Edits to a minibinder against the flagellar export protein FliJ

The target was the flagellar export protein FliJ from unclassified Alphaproteobacteria.

Target sequence: MSMSQSRLRQHRWELDERRRFLAGLEALAARLRRDAQRLHWEIEEETGAGRSEQKTGVVYPIFVEPLLERRKKLERSIADIEAQIIEARETVATAEQELTLHEAAWANRGKGNAAAARRLRR

Starting binder sequence: MSEEERREEERKEWMIKIAKAILLNYGFDEGEAEKLAREAIEKFPEKLEKMSAAEAVEEFYKYFSKFL

Structure prediction before any mutation:
Amino acid sequence: MSMSQSRLRQHRWELDERRRFLAGLEALAARLRRDAQRLHWEIEEETGAGRSEQKTGVVYPIFVEPLLERRKKLERSIADIEAQIIEARETVATAEQELTLHEAAWANRGKGNAAAARRLRR
Amino acid sequence: MSEEERREEERKEWMIKIAKAILLNYGFDEGEAEKLAREAIEKFPEKLEKMSAAEAVEEFYKYFSKFL
Repeated sequence: MSMSQSRLRQHRWELDERRRFLAGLEALAARLRRDAQRLHWEIEEETGAGRSEQKTGVVYPIFVEPLLERRKKLERSIADIEAQIIEARETVATAEQELTLHEAAWANRGKGNAAAARRLRR
Repeated sequence: MSEEERREEERKEWMIKIAKAILLNYGFDEGEAEKLAREAIEKFPEKLEKMSAAEAVEEFYKYFSKFL
């Protein structure tokens, strides 16, 4: 019984750690999306300067190329983190269901003991 | 290592995982990212434990910007 109680507390602690990791991934994704939005406007600003009025048009694509490469890397990073978020959410949901079952089992054990005690009364 | 110290290290695992994810995004390999993530956690142990997840992410970016 004390062993089951200690096990339940450990399960709650592990769930809390998984929730913190998920929250961290979500915060990281949010930051990466803000970076992507800033990068979008940087690219728009550079490509807007590349209209027919550009006097050094040959040089313009060279200035934009690193930004386009950064965008591709950033988009891949966002996709990877979002995949990890999906997995982390499933892990948290599974751990929550398991904790609920353990909590219910612990509560029912108490009810079973109370029923047994009542049966012994006259 | 005491049982309390072991539990303290386990409580920091989510922070290590997040710092590692940031470093992998910067292009570090798995081993380098693991090493640097653990070093970062040791540098700011009390401060990071009091932070929200969002605050921890921003502090890790600030710390790692020195390696860019």

All structures and changes in binding described here came from computation, and none was measured.

Carrying K17W, the binder was predicted to bind more weakly than the starting design. Lys17, in the binder's first helix, had rested against target Phe21. The tryptophan kept that contact and reached Leu25, Ile81 and Gln84 of the target as well. This wider footprint did not explain the decline, and the edit was dropped.

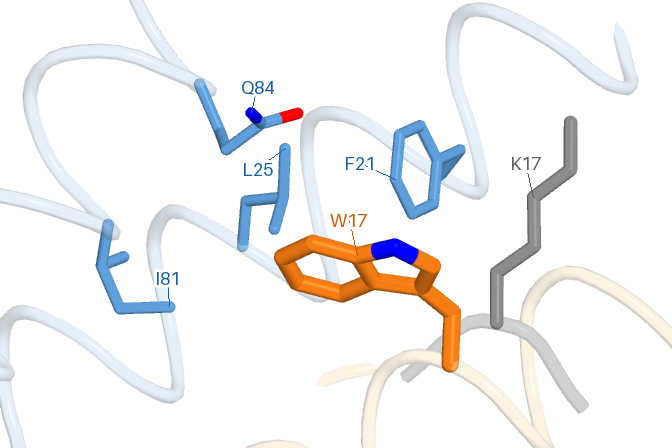
K17W beside target Phe21, Leu25, Ile81 and Gln84, with the old side chain in gray, the new one in orange and the target's residues in blue. Here and below, any dashes link polar atoms that lie close in one sampled model; only those that persist from model to model count as bonds in the text.

The I22G variant's modelled grip on the target was far looser than before. Ile22, in the first helix, had lain against target Leu28, and with glycine the binder could not be placed reliably. Glycine offers no side chain and tends to destabilize helices, so both the hydrophobic contact and the helix may have suffered. Isoleucine was retained.

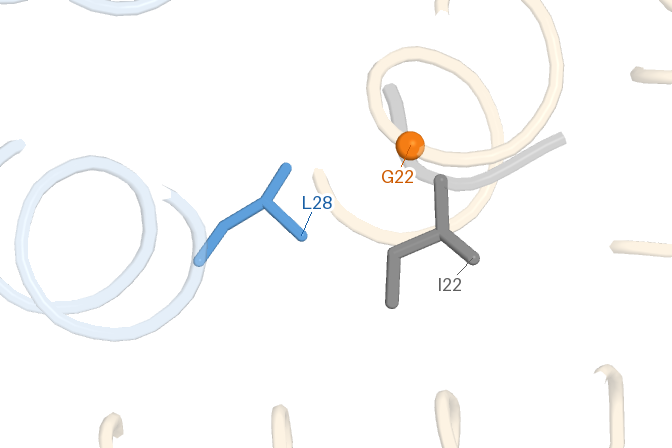
I22G and target Leu28.

Next to the starting design, the E10I variant was predicted to bind the target better. Glu10, in the first helix, had touched only target Trp13, whereas isoleucine also met Glu14 and Glu17. Binder Arg7 and Arg11 formed salt bridges with target Glu17, and binder Glu3 settled against Trp13. A nonpolar side chain probably suited the tryptophan ring and removed a negative charge near the target's glutamates. This variant became the current lead.

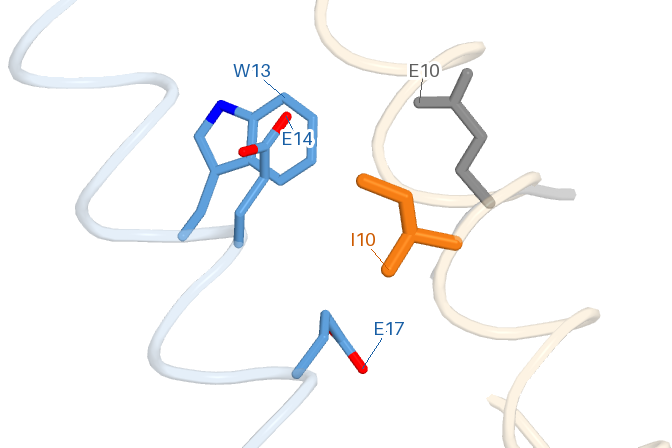
E10I with target Trp13, Glu14 and Glu17.

With L48I/V57F, the binder was expected to be much weaker than the current lead. Leu48, in the second helix, had only grazed target Arg20, while Val57, in the third, had sat against target Gly24 and Leu28. The variant yielded no dependable model of the complex. Phenylalanine may have been too large for the space at Val57, but the two effects could not be separated. Neither edit was kept.

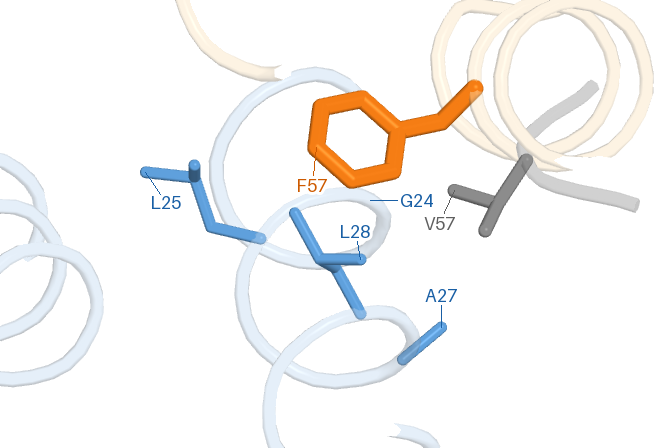
V57F with target Gly24, Leu25, Ala27 and Leu28.

The A53Q variant's predicted hold on the target was looser than the current lead's. Ala53, in the third helix, had contacted target Ala23, and glutamine extended to Arg20 and Gly24 too. However, binder Glu3 lost its contacts with target Arg9 and Trp13, and binder Arg7 lost its salt bridge to Glu17. The added contacts may not have made up for those losses, and alanine stayed.

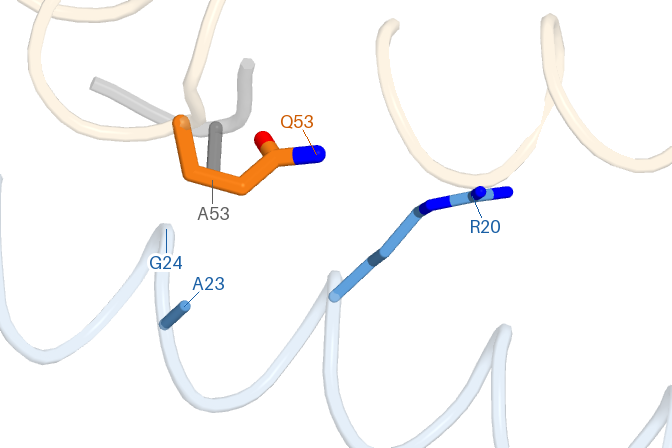
A53Q near target Arg20, Ala23 and Gly24.

Compared with the current lead, the R11Y variant bound far worse in the prediction. Arg11, in the first helix, had lain along target Glu17 and formed a salt bridge with it, despite the like charge of target Arg20 nearby. Tyrosine hardly reached either residue. The attraction to Glu17 therefore appeared to outweigh any repulsion from Arg20, and the edit was discarded.

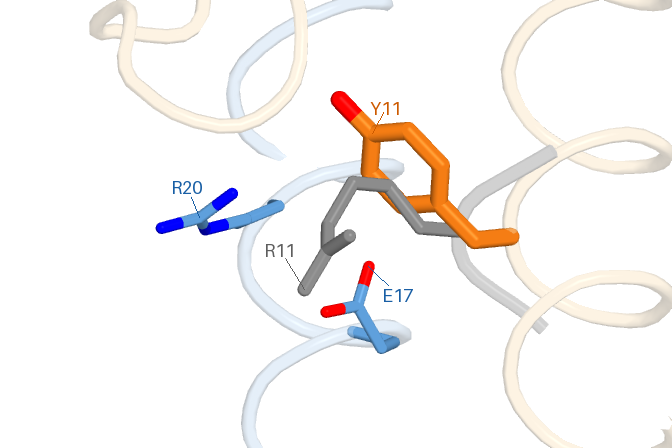
R11Y with target Glu17 and Arg20.

Carrying W14Y/Y61I, the binder was computed to be stronger than the current lead. Trp14, in the first helix, had contacted target Glu17, Arg20 and Phe21, with a hydrogen bond to Glu17. Tyrosine lacked that bond and lay against Glu17, Arg18 and Phe21. In the third helix, Tyr61 had touched target Leu28 and Arg31, and isoleucine kept only Arg31. Binder Asn25 gained contact with target Leu32, while binder Ile10 lost Glu17. The smaller side chains may have let the helices seat more closely, although neither edit could be credited alone. Both were carried forward.

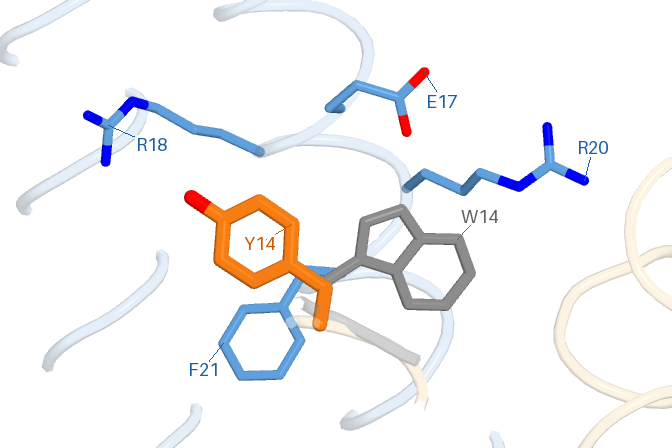
W14Y among target Glu17, Arg18, Arg20 and Phe21.

The L48R variant's grip was predicted to be much looser than before. Neither leucine nor arginine at this second-helix position made a lasting contact with the target, and binder Arg7 ceased to pack against target Glu17. These contacts hardly accounted for so large a loss. Leu48 may instead have supported the binder's own fold, and it was retained.

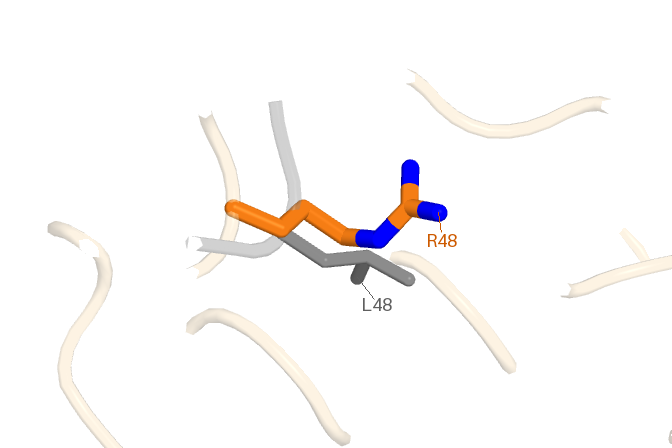
L48R, with no target residue close enough to be drawn.

Next to the current lead, the A53R variant was modelled as binding about equally well. Arginine kept the contact with target Ala23, added Arg20 and Gly24, and formed a salt bridge with Glu17. It also came close to the positive charge of Arg20, and binder Arg7 lost its hold on Glu17. One bridge thus seemed to replace another, a compensation that glutamine could not have offered. The current lead was unchanged.

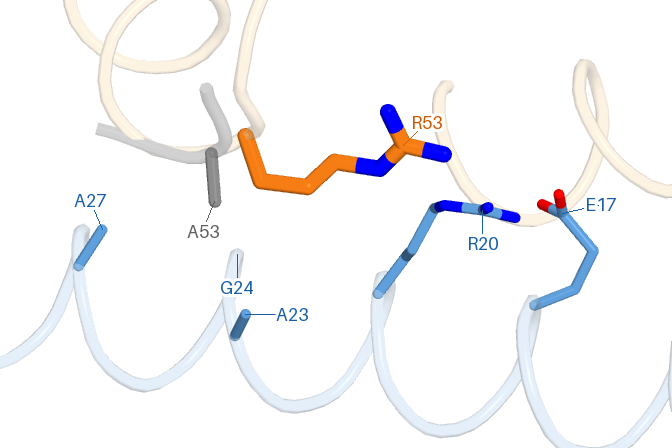
A53R with target Glu17, Arg20, Ala23, Gly24 and Ala27.

With I22F, the binder was expected to be far weaker than the current lead. Phenylalanine still met target Leu28, which binder Ile18 now touched too. However, binder Asn25 lost target Leu32, and binder Arg7 lost its packing and salt bridge with Glu17. Together with the glycine result, this suggested that the site required a side chain close to isoleucine in size and shape. The edit was dropped.

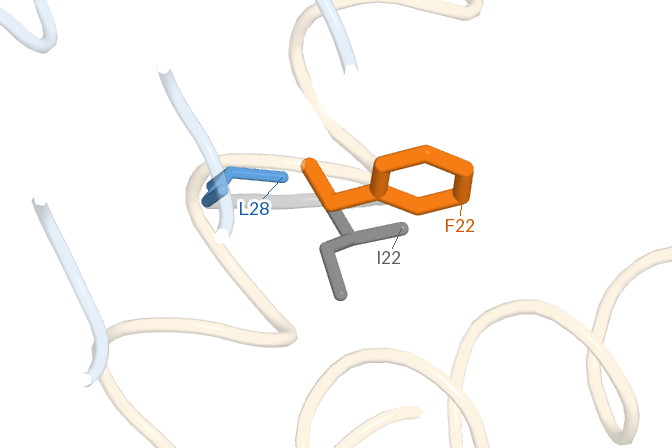
I22F and target Leu28.

The R7E/N25R variant's computed grip was far looser than the current lead's. In the first helix, Arg7 had packed against target Trp13 and Glu17 and formed salt bridges with Asp16 and Glu17. Glutamate kept only the Trp13 contact. Further along that helix, Asn25 had touched target Leu32 and Ser77 and hydrogen-bonded to the serine, which arginine merely brushed. Polar contacts were thus lost at both ends of the interface, and neither edit was adopted.

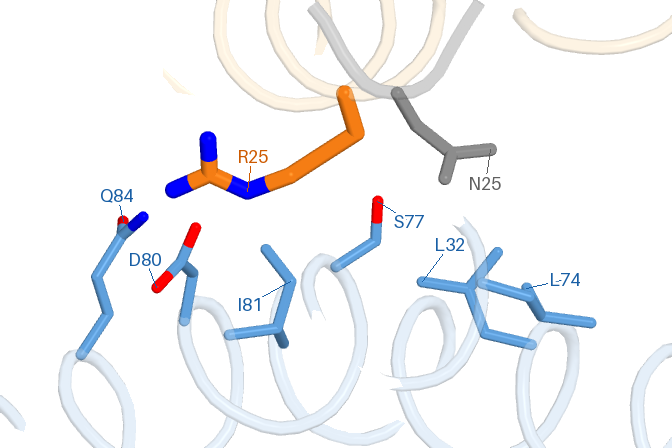
N25R with target Leu32, Leu74, Ser77, Asp80, Ile81 and Gln84.

Relative to the current lead, the E3D variant was predicted to bind worse. Glu3, near the start of the first helix, had been only marginally in contact with target Ser6, Arg9 and Trp13. Aspartate packed against Trp13, but binder Ile10 shifted from that residue to target Glu17, and binder Arg7 stopped packing on Glu17. The contacts gave no clear cause for the decline, and glutamate stayed.

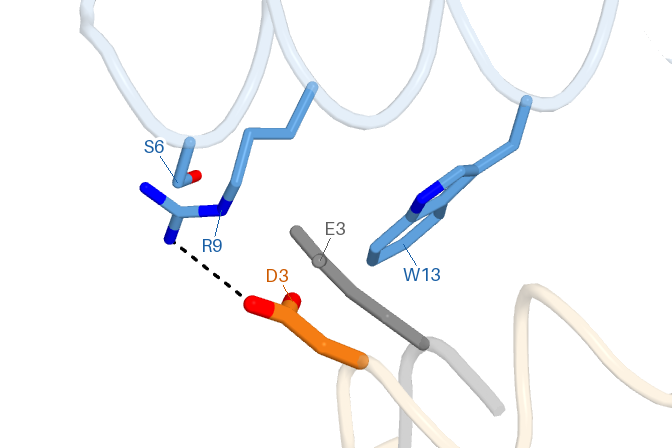
E3D near target Ser6, Arg9 and Trp13.

Carrying R7E alone, the binder was predicted to be weaker than the current lead. Glutamate again touched only target Trp13, giving up the salt bridges to Asp16 and Glu17, as expected for a negative charge facing an acidic patch. The loss was smaller than with R7E/N25R, which implied that N25R had added a cost of its own. Arg7 was retained.

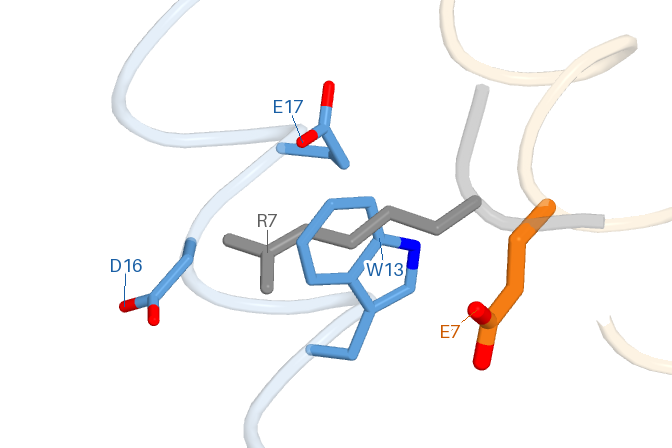
R7E with target Trp13, Asp16 and Glu17.

The E3W variant's modelled grip was essentially no tighter or looser than before. Tryptophan replaced the glutamate's glancing contacts with packing against target Gln10, Trp13 and Glu14, while binder Ile10 lost Trp13. The new ring may simply have traded one contact for another, and the edit was not kept.

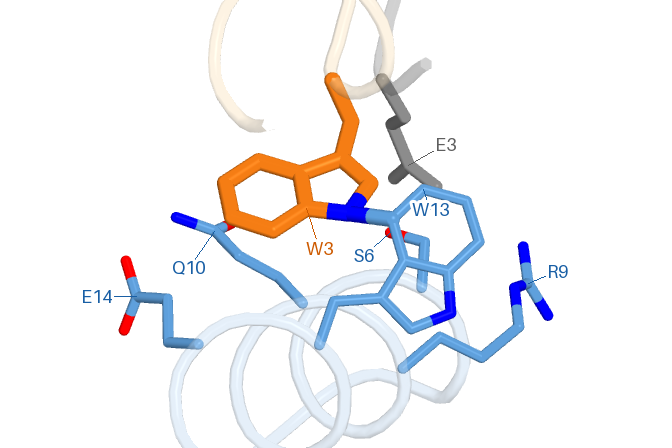
E3W with target Ser6, Arg9, Gln10, Trp13 and Glu14.

Next to the current lead, the M15D variant was computed to bind the target better. Met15, in the first helix, had made no consistent contact with the target, whereas aspartate formed a salt bridge with target Arg20. The negative charge may also have eased the repulsion between that arginine and binder Arg11. This variant became the current lead.

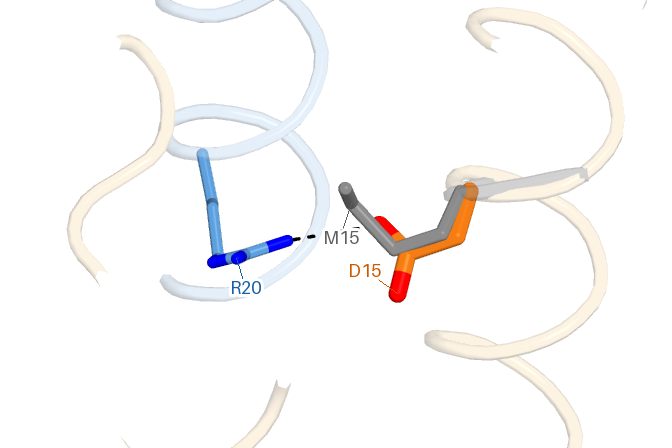
M15D and target Arg20.

With E3Q, the binder was expected to bind much as the current lead did. In that lead, Glu3 formed a salt bridge with target Arg9 and both packed against and hydrogen-bonded to Trp13. Glutamine exchanged these for a hydrogen bond to target Ser6, and binder Arg7 gained a bridge to Asp16. The charge at position 3 appeared dispensable, but the edit brought no gain and was set aside.

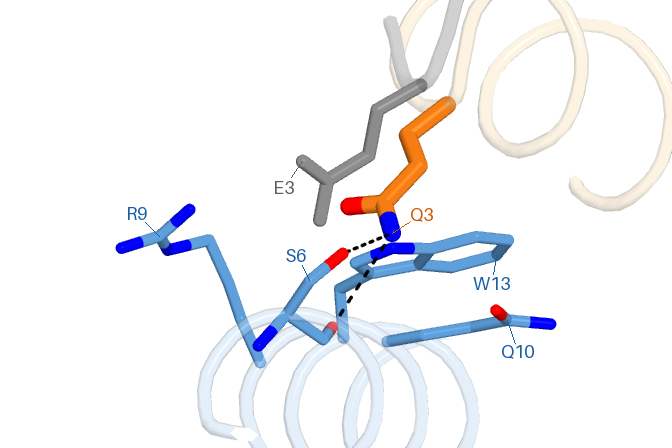
E3Q with target Ser6, Arg9, Gln10 and Trp13.

The E3S variant's predicted hold on the target was about as tight as before. Serine lost the bridge to target Arg9 and scarcely reached Trp13, while binder Arg7 again paired with Asp16. Either that bridge compensated or the contacts of Glu3 had contributed little. The current lead was kept.

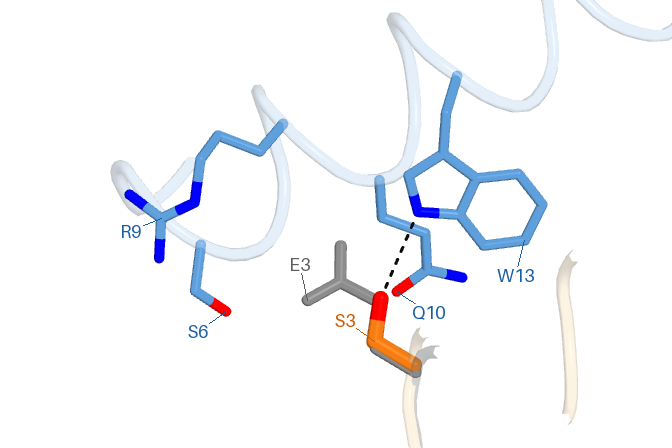
E3S near target Ser6, Arg9, Gln10 and Trp13.

Set against the current lead, the A21K variant bound about equally well in the prediction. Ala21, in the first helix, had only skimmed target Leu28. Lysine packed against target Leu25 and Gln84, hydrogen-bonded to Gln84 and formed a salt bridge with Asp80. Binder Arg7 gained a bridge to target Asp16, and binder Arg6 lost Trp13. The new polar contacts may have only offset the cost of displacing water, and the edit was not adopted.

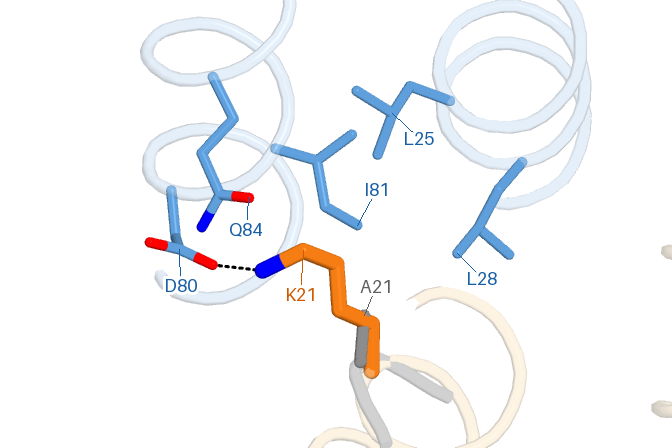
A21K with target Leu25, Leu28, Asp80, Ile81 and Gln84.

Carrying A21S, the binder was predicted to be little different from the current lead. Serine replaced the alanine's faint contact with target Leu28 by a hydrogen bond to target Gln84. As with lysine, reaching Gln84 brought no evident benefit, and alanine stayed.

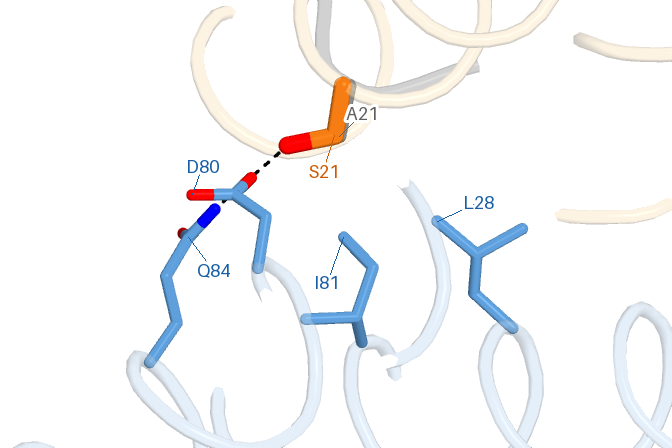
A21S with target Leu28, Asp80, Ile81 and Gln84.

The best design overall carried E10I/W14Y/M15D/Y61I. It was predicted to bind far better than the starting design, and its interface was modelled with confidence.

Final binder sequence: MSEEERREEIRKEYDIKIAKAILLNYGFDEGEAEKLAREAIEKFPEKLEKMSAAEAVEEFIKYFSKFL

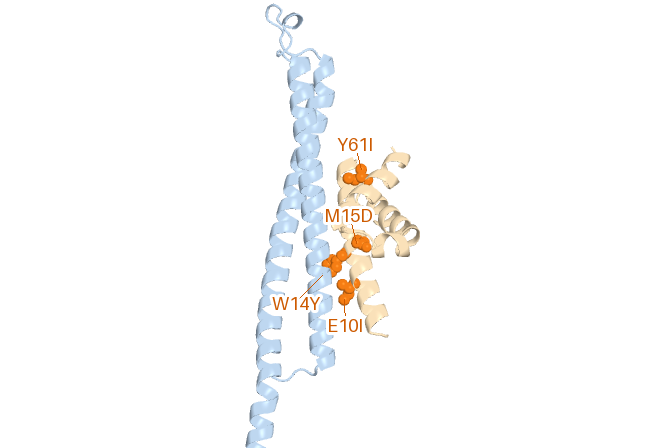
The whole final complex, with the target in pale blue, the binder in pale orange and the side chains that differ from the start as orange spheres.

The predictions favored a binder that covered the target's nonpolar strip from Phe21 to Leu28 with closely fitting side chains on its first and third helices. Binder Tyr14, Lys17 and Ile18 surrounded target Phe21, Ile18 and Val57 lay over Gly24, and Ile22 and Val57 met Leu28. Position 22 favored isoleucine over both glycine and phenylalanine. A nonpolar residue at binder position 10 suited target Trp13, and tyrosine at 14 with isoleucine at 61 was favored as a pair.

Around this strip, the predictions favored complementary charges: arginines at binder positions 7 and 11 for target Glu17, and aspartate at 15 for target Arg20. Binder Glu58 paired with target Arg31 and Arg34 but was never varied. Binder Asn25, hydrogen-bonded to target Ser77, appeared preferable to arginine.

The predictions disfavored removing either arginine at the acidic patch, placing tryptophan at binder position 17, or putting arginine at 48, even though Leu48 made little contact with the target. The L48I/V57F pair was also strongly disfavored. Binder positions 3, 21 and 53 were more permissive, apart from aspartate at 3 and glutamine at 53, but added contacts there brought no predicted gain in binding.